The site on this MmcQ/YjbR family DNA-binding protein is chemically mixed: a largely helical surface where acidic side chains lie among leucines, glycines and small polar residues. A partner has to cover nonpolar surface while compensating any charged groups it takes away from water. Here that partner is a helical minibinder of 89 residues.

Target sequence: MTVTSEQARQSALALPEAVEQDHHGRPSFRVAGKIFATLWDEHHLNVMLDEGGILTAIQSEPDVCAEVWWGKRLAAVRVDLRRADPEMLAGLLTEAWELRAPKRLLRS

Starting binder: SNEELRAYINRVLELMKKEKSPATALKALREFFGYAGEQLGLSELFKKRFAKAADKAEKRGYTLEEIKETVEGFYGVFFRLIKFREARQ

All structures and outcomes below are computed predictions, with no experimental measurement behind them. Each trial edits the baseline, the best design so far.

## Trial 1: F46W+R80L

F46W enlarges an aromatic ring on binder helix 3, and R80L removes a charge from helix 4. Neither original residue has assignable contacts, because the starting binder cannot be placed reliably. The variant scores below the baseline and is dropped. Its placement is also uncertain, leaving the loss unexplained.

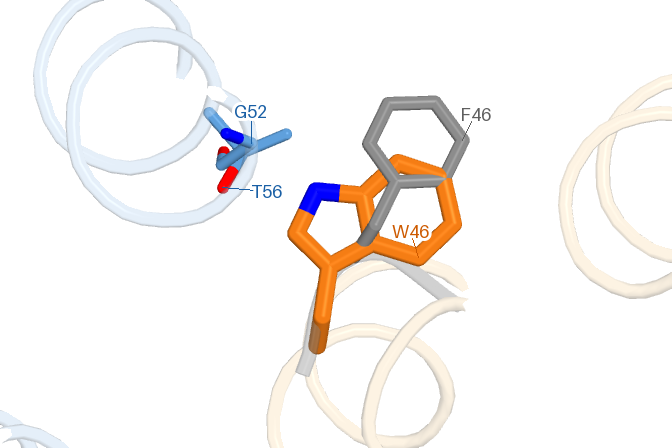
F46W near target G52 and T56, with the old side chain gray, the new one orange and target residues blue. Here and below, any dashes link polar atoms that lie close in one sampled model; a bond that most other predictions lack is treated as absent in the text.

## Trial 2: F46R

F46R exchanges the same phenylalanine, still without defined partners, for a long cation. The prediction is essentially unchanged, and the baseline stays. A positive charge here does not settle the binder onto the target.

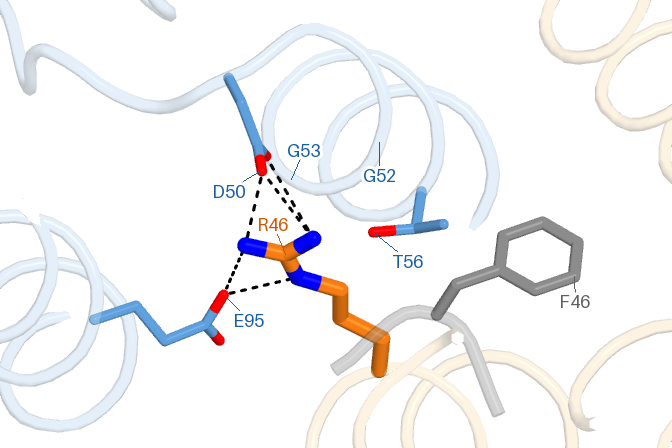
F46R with target D50, G52, G53, T56 and E95.

## Trial 3: R49L+F50L

Two neighbours on binder helix 3, both with unknown contacts, become leucine. The modelled interface improves, and both edits are carried forward. The binder now has a defined position, with its L49 against target M88 and its L50 grazing target T56 and S60. Reduced bulk may let the helix settle, though neither edit can be credited alone.

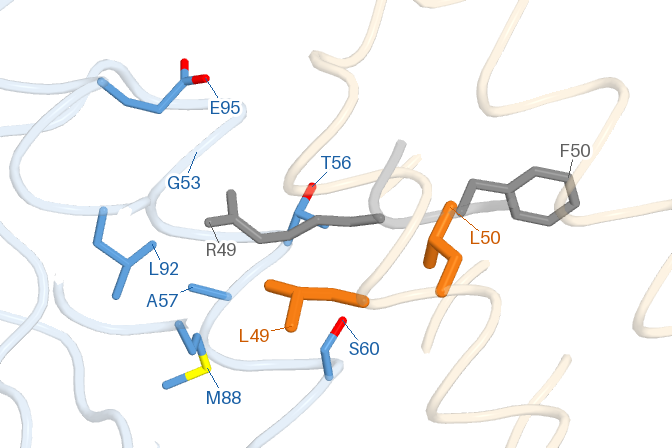
R49L+F50L with target residues including T56, S60 and M88.

## Trial 4: V77Q+R88Y

On binder helix 4, V77 rests against target L55 and Q59, while R88 forms a salt bridge with target E51. Substituting glutamine and tyrosine has a negative predicted effect, so neither is kept. The binding geometry becomes uncertain, perhaps through the loss of nonpolar packing, the ion pair, or both.

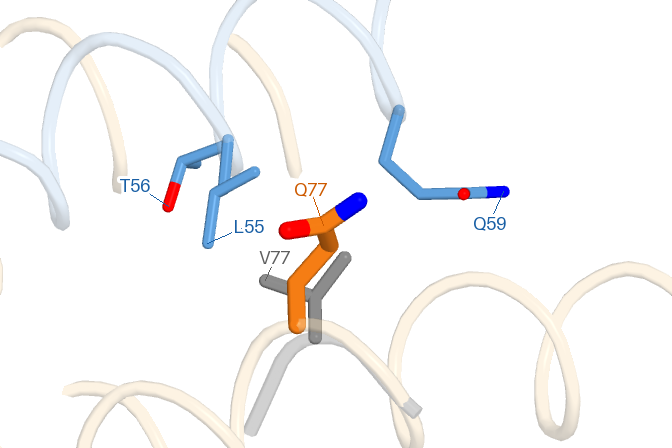
V77Q laid onto the baseline pose, beside target L55, T56 and Q59.

## Trial 5: R80L+R88M

Two binder arginines turn hydrophobic: R80, which lies against target L55, and R88, the partner of target E51. The pair underperforms in silico and is set aside. No dependable placement remains. Removing two positive charges near an acidic surface is a plausible cause.

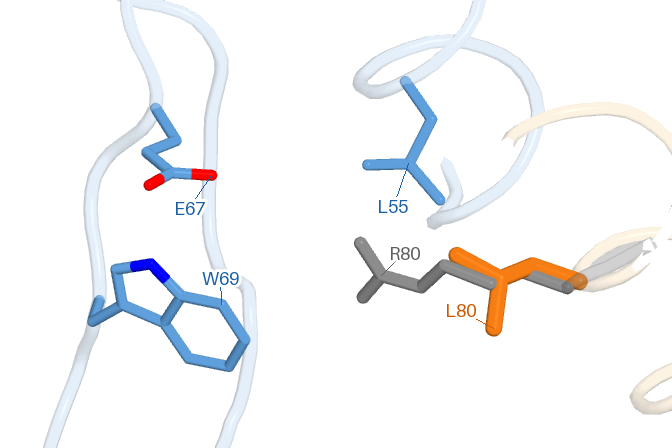
R80L with target L55, E67 and W69.

## Trial 6: L45Q+F74W

Binder L45, on helix 3, touches target G91 and L92; binder F74, on helix 4, touches target Q59 and S60. Making the first polar and the second larger is expected to hurt, and the baseline stands. The variant cannot be positioned with confidence. The indole may fit poorly, but the edits are confounded.

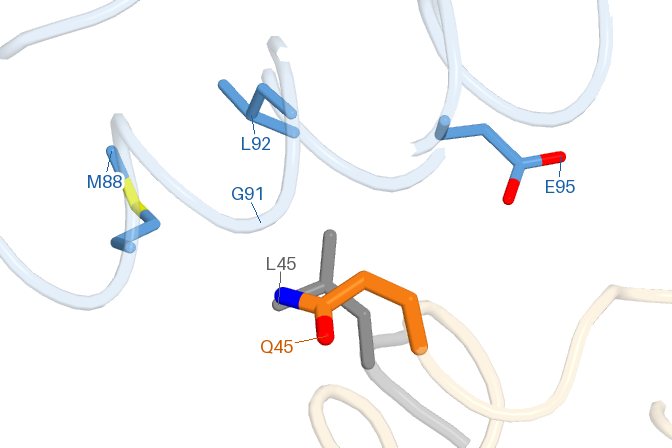
L45Q with target M88, G91, L92 and E95.

## Trial 7: L45N+F74H

Now asparagine replaces the leucine facing target G91 and L92, and histidine replaces the ring facing target Q59 and S60. The modelled interface deteriorates, and the edits are discarded. The orientation is again unresolved, possibly because two hydrophobic contacts become polar together.

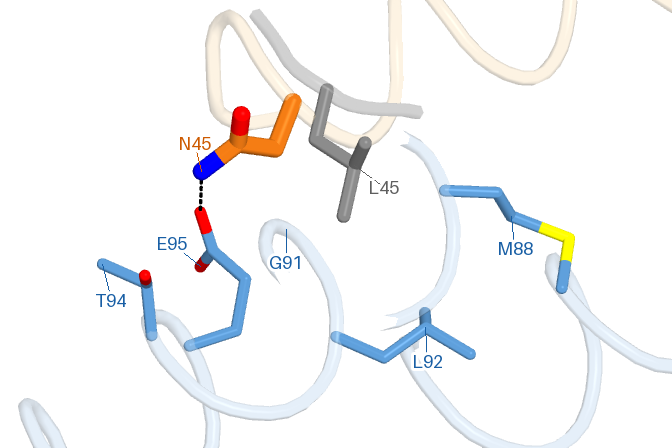
L45N with target M88, G91, L92, T94 and E95.

## Trial 8: L45A+V77A

Alanine shortens binder L45, which meets target G91 and L92, and binder V77, which meets target L55 and Q59. The variant scores about level with the baseline and is not adopted. The alanines still reach target G91 and L55, respectively. Binder L49 gains target S60, and binder R80 takes over the bridge to target E51 from binder R88. These adjustments may offset the lost packing.

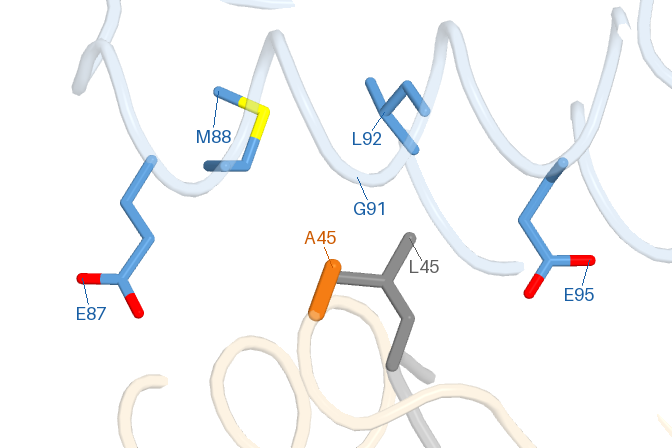
L45A with target E87, M88, G91, L92 and E95.

## Trial 9: S43R

Arginine replaces S43, a binder loop residue that hydrogen-bonds to target E95. The predicted effect is strongly negative, so serine stays. The binder loses its defined placement. Although the charges are complementary, arginine may be too long for a spot where serine already reaches the carboxylate.

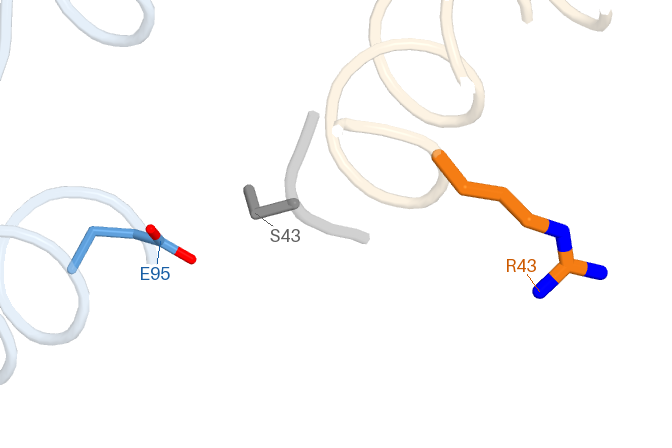
S43R laid onto the baseline pose, beside target E95.

## Trial 10: F74N

F74N puts a small amide in place of the binder ring lying on target Q59 and S60. It scores far below the baseline and is rejected. No reliable complex emerges. The ring probably supplies a broad packing surface that asparagine cannot, even though its partners are polar.

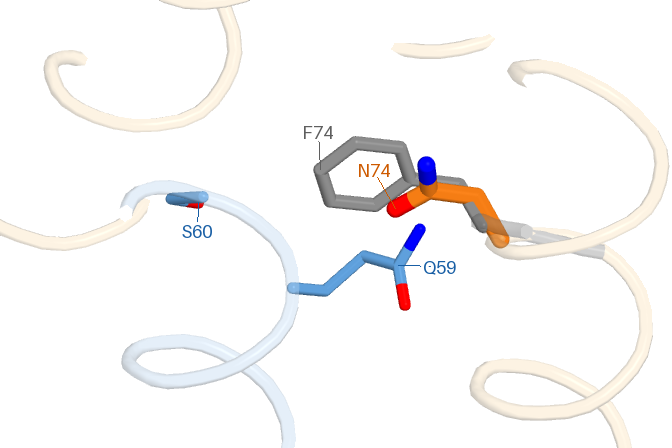
F74N with target Q59 and S60.

## Trial 11: S43K+F46K

Lysines replace binder S43, the hydrogen-bond partner of target E95, and binder F46, which now sits among target G53, T56, A57, L92 and E95. This combination is expected to hurt and is not retained. Its geometry is uncertain. A long cation at binder position 43 may again be the difficulty, though F46K could contribute.

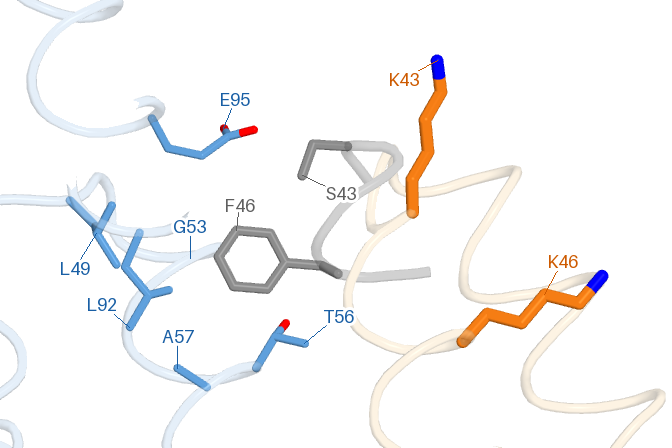
S43K+F46K laid onto the baseline pose, near target G53, T56, L92 and E95.

## Trial 12: F46Q

Glutamine replaces binder F46, the ring contacting target G53, T56, A57, L92 and E95. The modelled interface improves greatly, and this becomes the baseline. Binder Q46 hydrogen-bonds to target D50 and E95 while lying against target G52 and G53. Binder L49 adds packing with target T56 and A57 and a backbone hydrogen bond to target S60. The amide probably satisfies carboxylates that phenylalanine could not, while the glycines allow a close approach.

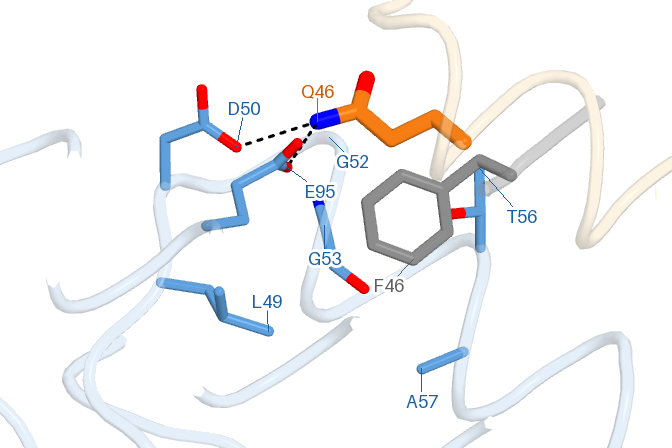
F46Q with target residues including D50, G52, G53 and E95.

## Trial 13: L81Y

L81Y introduces a phenol on binder helix 4, where leucine nestles against target E51, G52 and L55. The variant underperforms badly in silico, and leucine is kept. Tyrosine retains only target G52, and binder Q46 loses its hydrogen bonds. New packing of binder Q46 and F74 against target T56 and S60, respectively, does not compensate. The larger ring likely shifts the binder out of register.

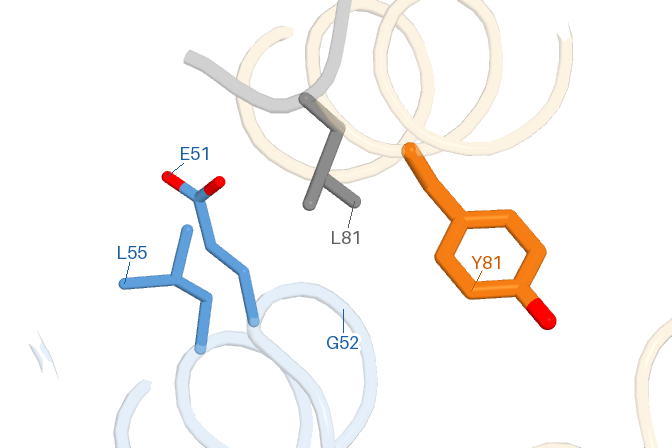
L81Y with target E51, G52 and L55.

## Trial 14: L45S+L49R

Serine replaces binder L45, which touches target G91, L92 and E95. Arginine returns at binder position 49, where leucine contacts target T56, A57 and M88 and makes a backbone hydrogen bond to target S60. The pair scores above the baseline and replaces it.

Binder S45 stays against target E95. Binder R49 forms a salt bridge with that glutamate, hydrogen-bonds to target T56, and runs along target T56, A57 and S60. Meanwhile, binder S43 loses its bond to target E95, and binder K52 loses its packing and salt bridge with target E61. Arginine's contacts may outweigh these losses, but its effect is not isolated. Since trial 3 gained while removing it, its value probably depends on its neighbours.

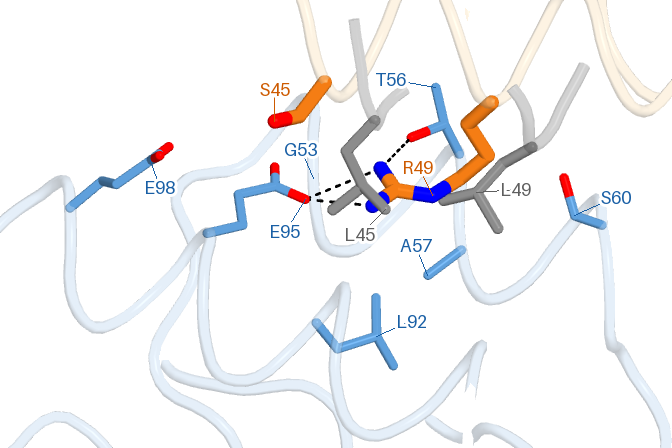
L45S+L49R with target residues including T56, A57, S60 and E95.

## Trial 15: R49Y+V77H

Rings replace binder R49, which engages target T56, A57, S60 and E95, and binder V77, which sits on target L55 and Q59. The modelled interface deteriorates sharply, and the baseline holds. The binder no longer has a trustworthy position. The missing salt bridge, crowding around target L55, or both could be responsible.

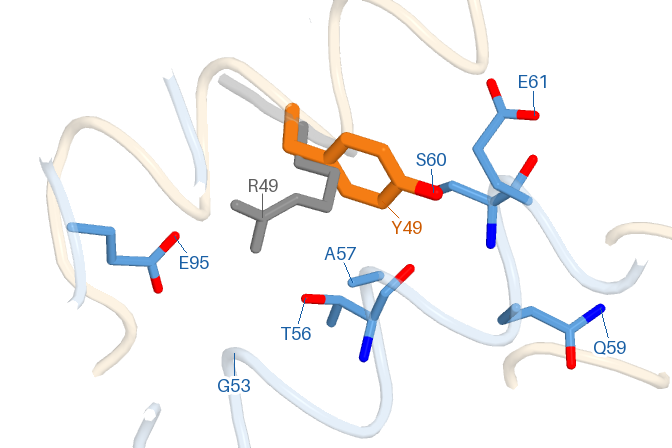
R49Y laid onto the baseline pose, near target T56, A57, S60 and E95.

## Trial 16: G37A

G37A adds a methyl group on binder helix 2, where glycine makes no persistent contact with the target. The predicted effect is neutral, and the edit is left out. Alanine makes no lasting contact either, which probably explains the indifference.

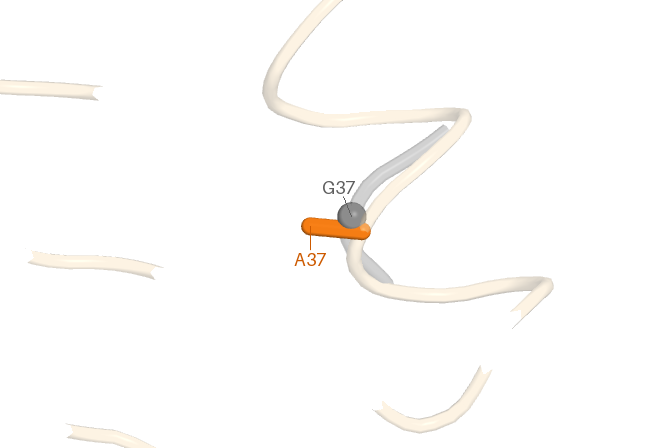
G37A, with no target residue near enough to be drawn.

## What the predictions favor

The best design comes from trial 14 and differs from the start by L45S+F46Q+F50L. It scores far above the start, with a confidently predicted interface.

Final binder: SNEELRAYINRVLELMKKEKSPATALKALREFFGYAGEQLGLSESQKKRLAKAADKAEKRGYTLEEIKETVEGFYGVFFRLIKFREARQ

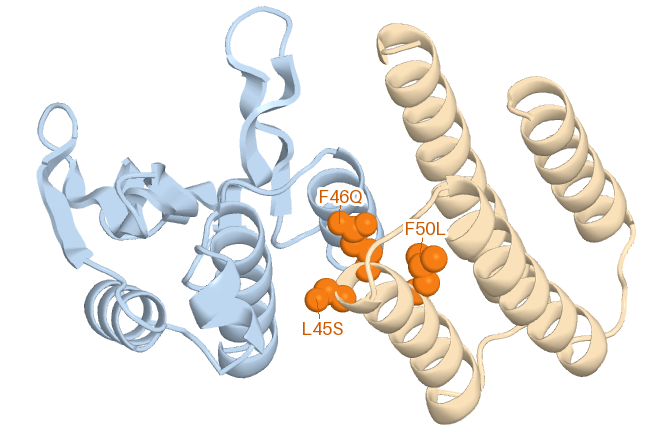
The final complex, with the target pale blue, the binder pale orange and side chains that differ from the start as orange spheres.

On binder helix 3, the predictions favor precisely placed polar groups: glutamine at 46 for target D50 and E95, and arginine at 49 for target T56 and E95, accompanied by a small residue at 45. Leucine at binder position 50 is retained but never tested alone.

On binder helix 4, they favor hydrophobic packing: phenylalanine at 74 against target Q59, a small nonpolar residue at 77 against target L55, and leucine at 81 over target E51, G52 and L55. Binder F84, never edited, contacts target E51 and L74, while binder R80 and R88 pair with target E67 and E51, respectively.

The predictions argue against a long cation at binder position 43, a small polar residue at 74 and a bulky ring at 81. More tentatively, since those edits came in pairs, they also disfavor removing the helix 4 arginines. Despite the site's acidity, positive charge is expected to help only where the side chain has room and can reach a carboxylate.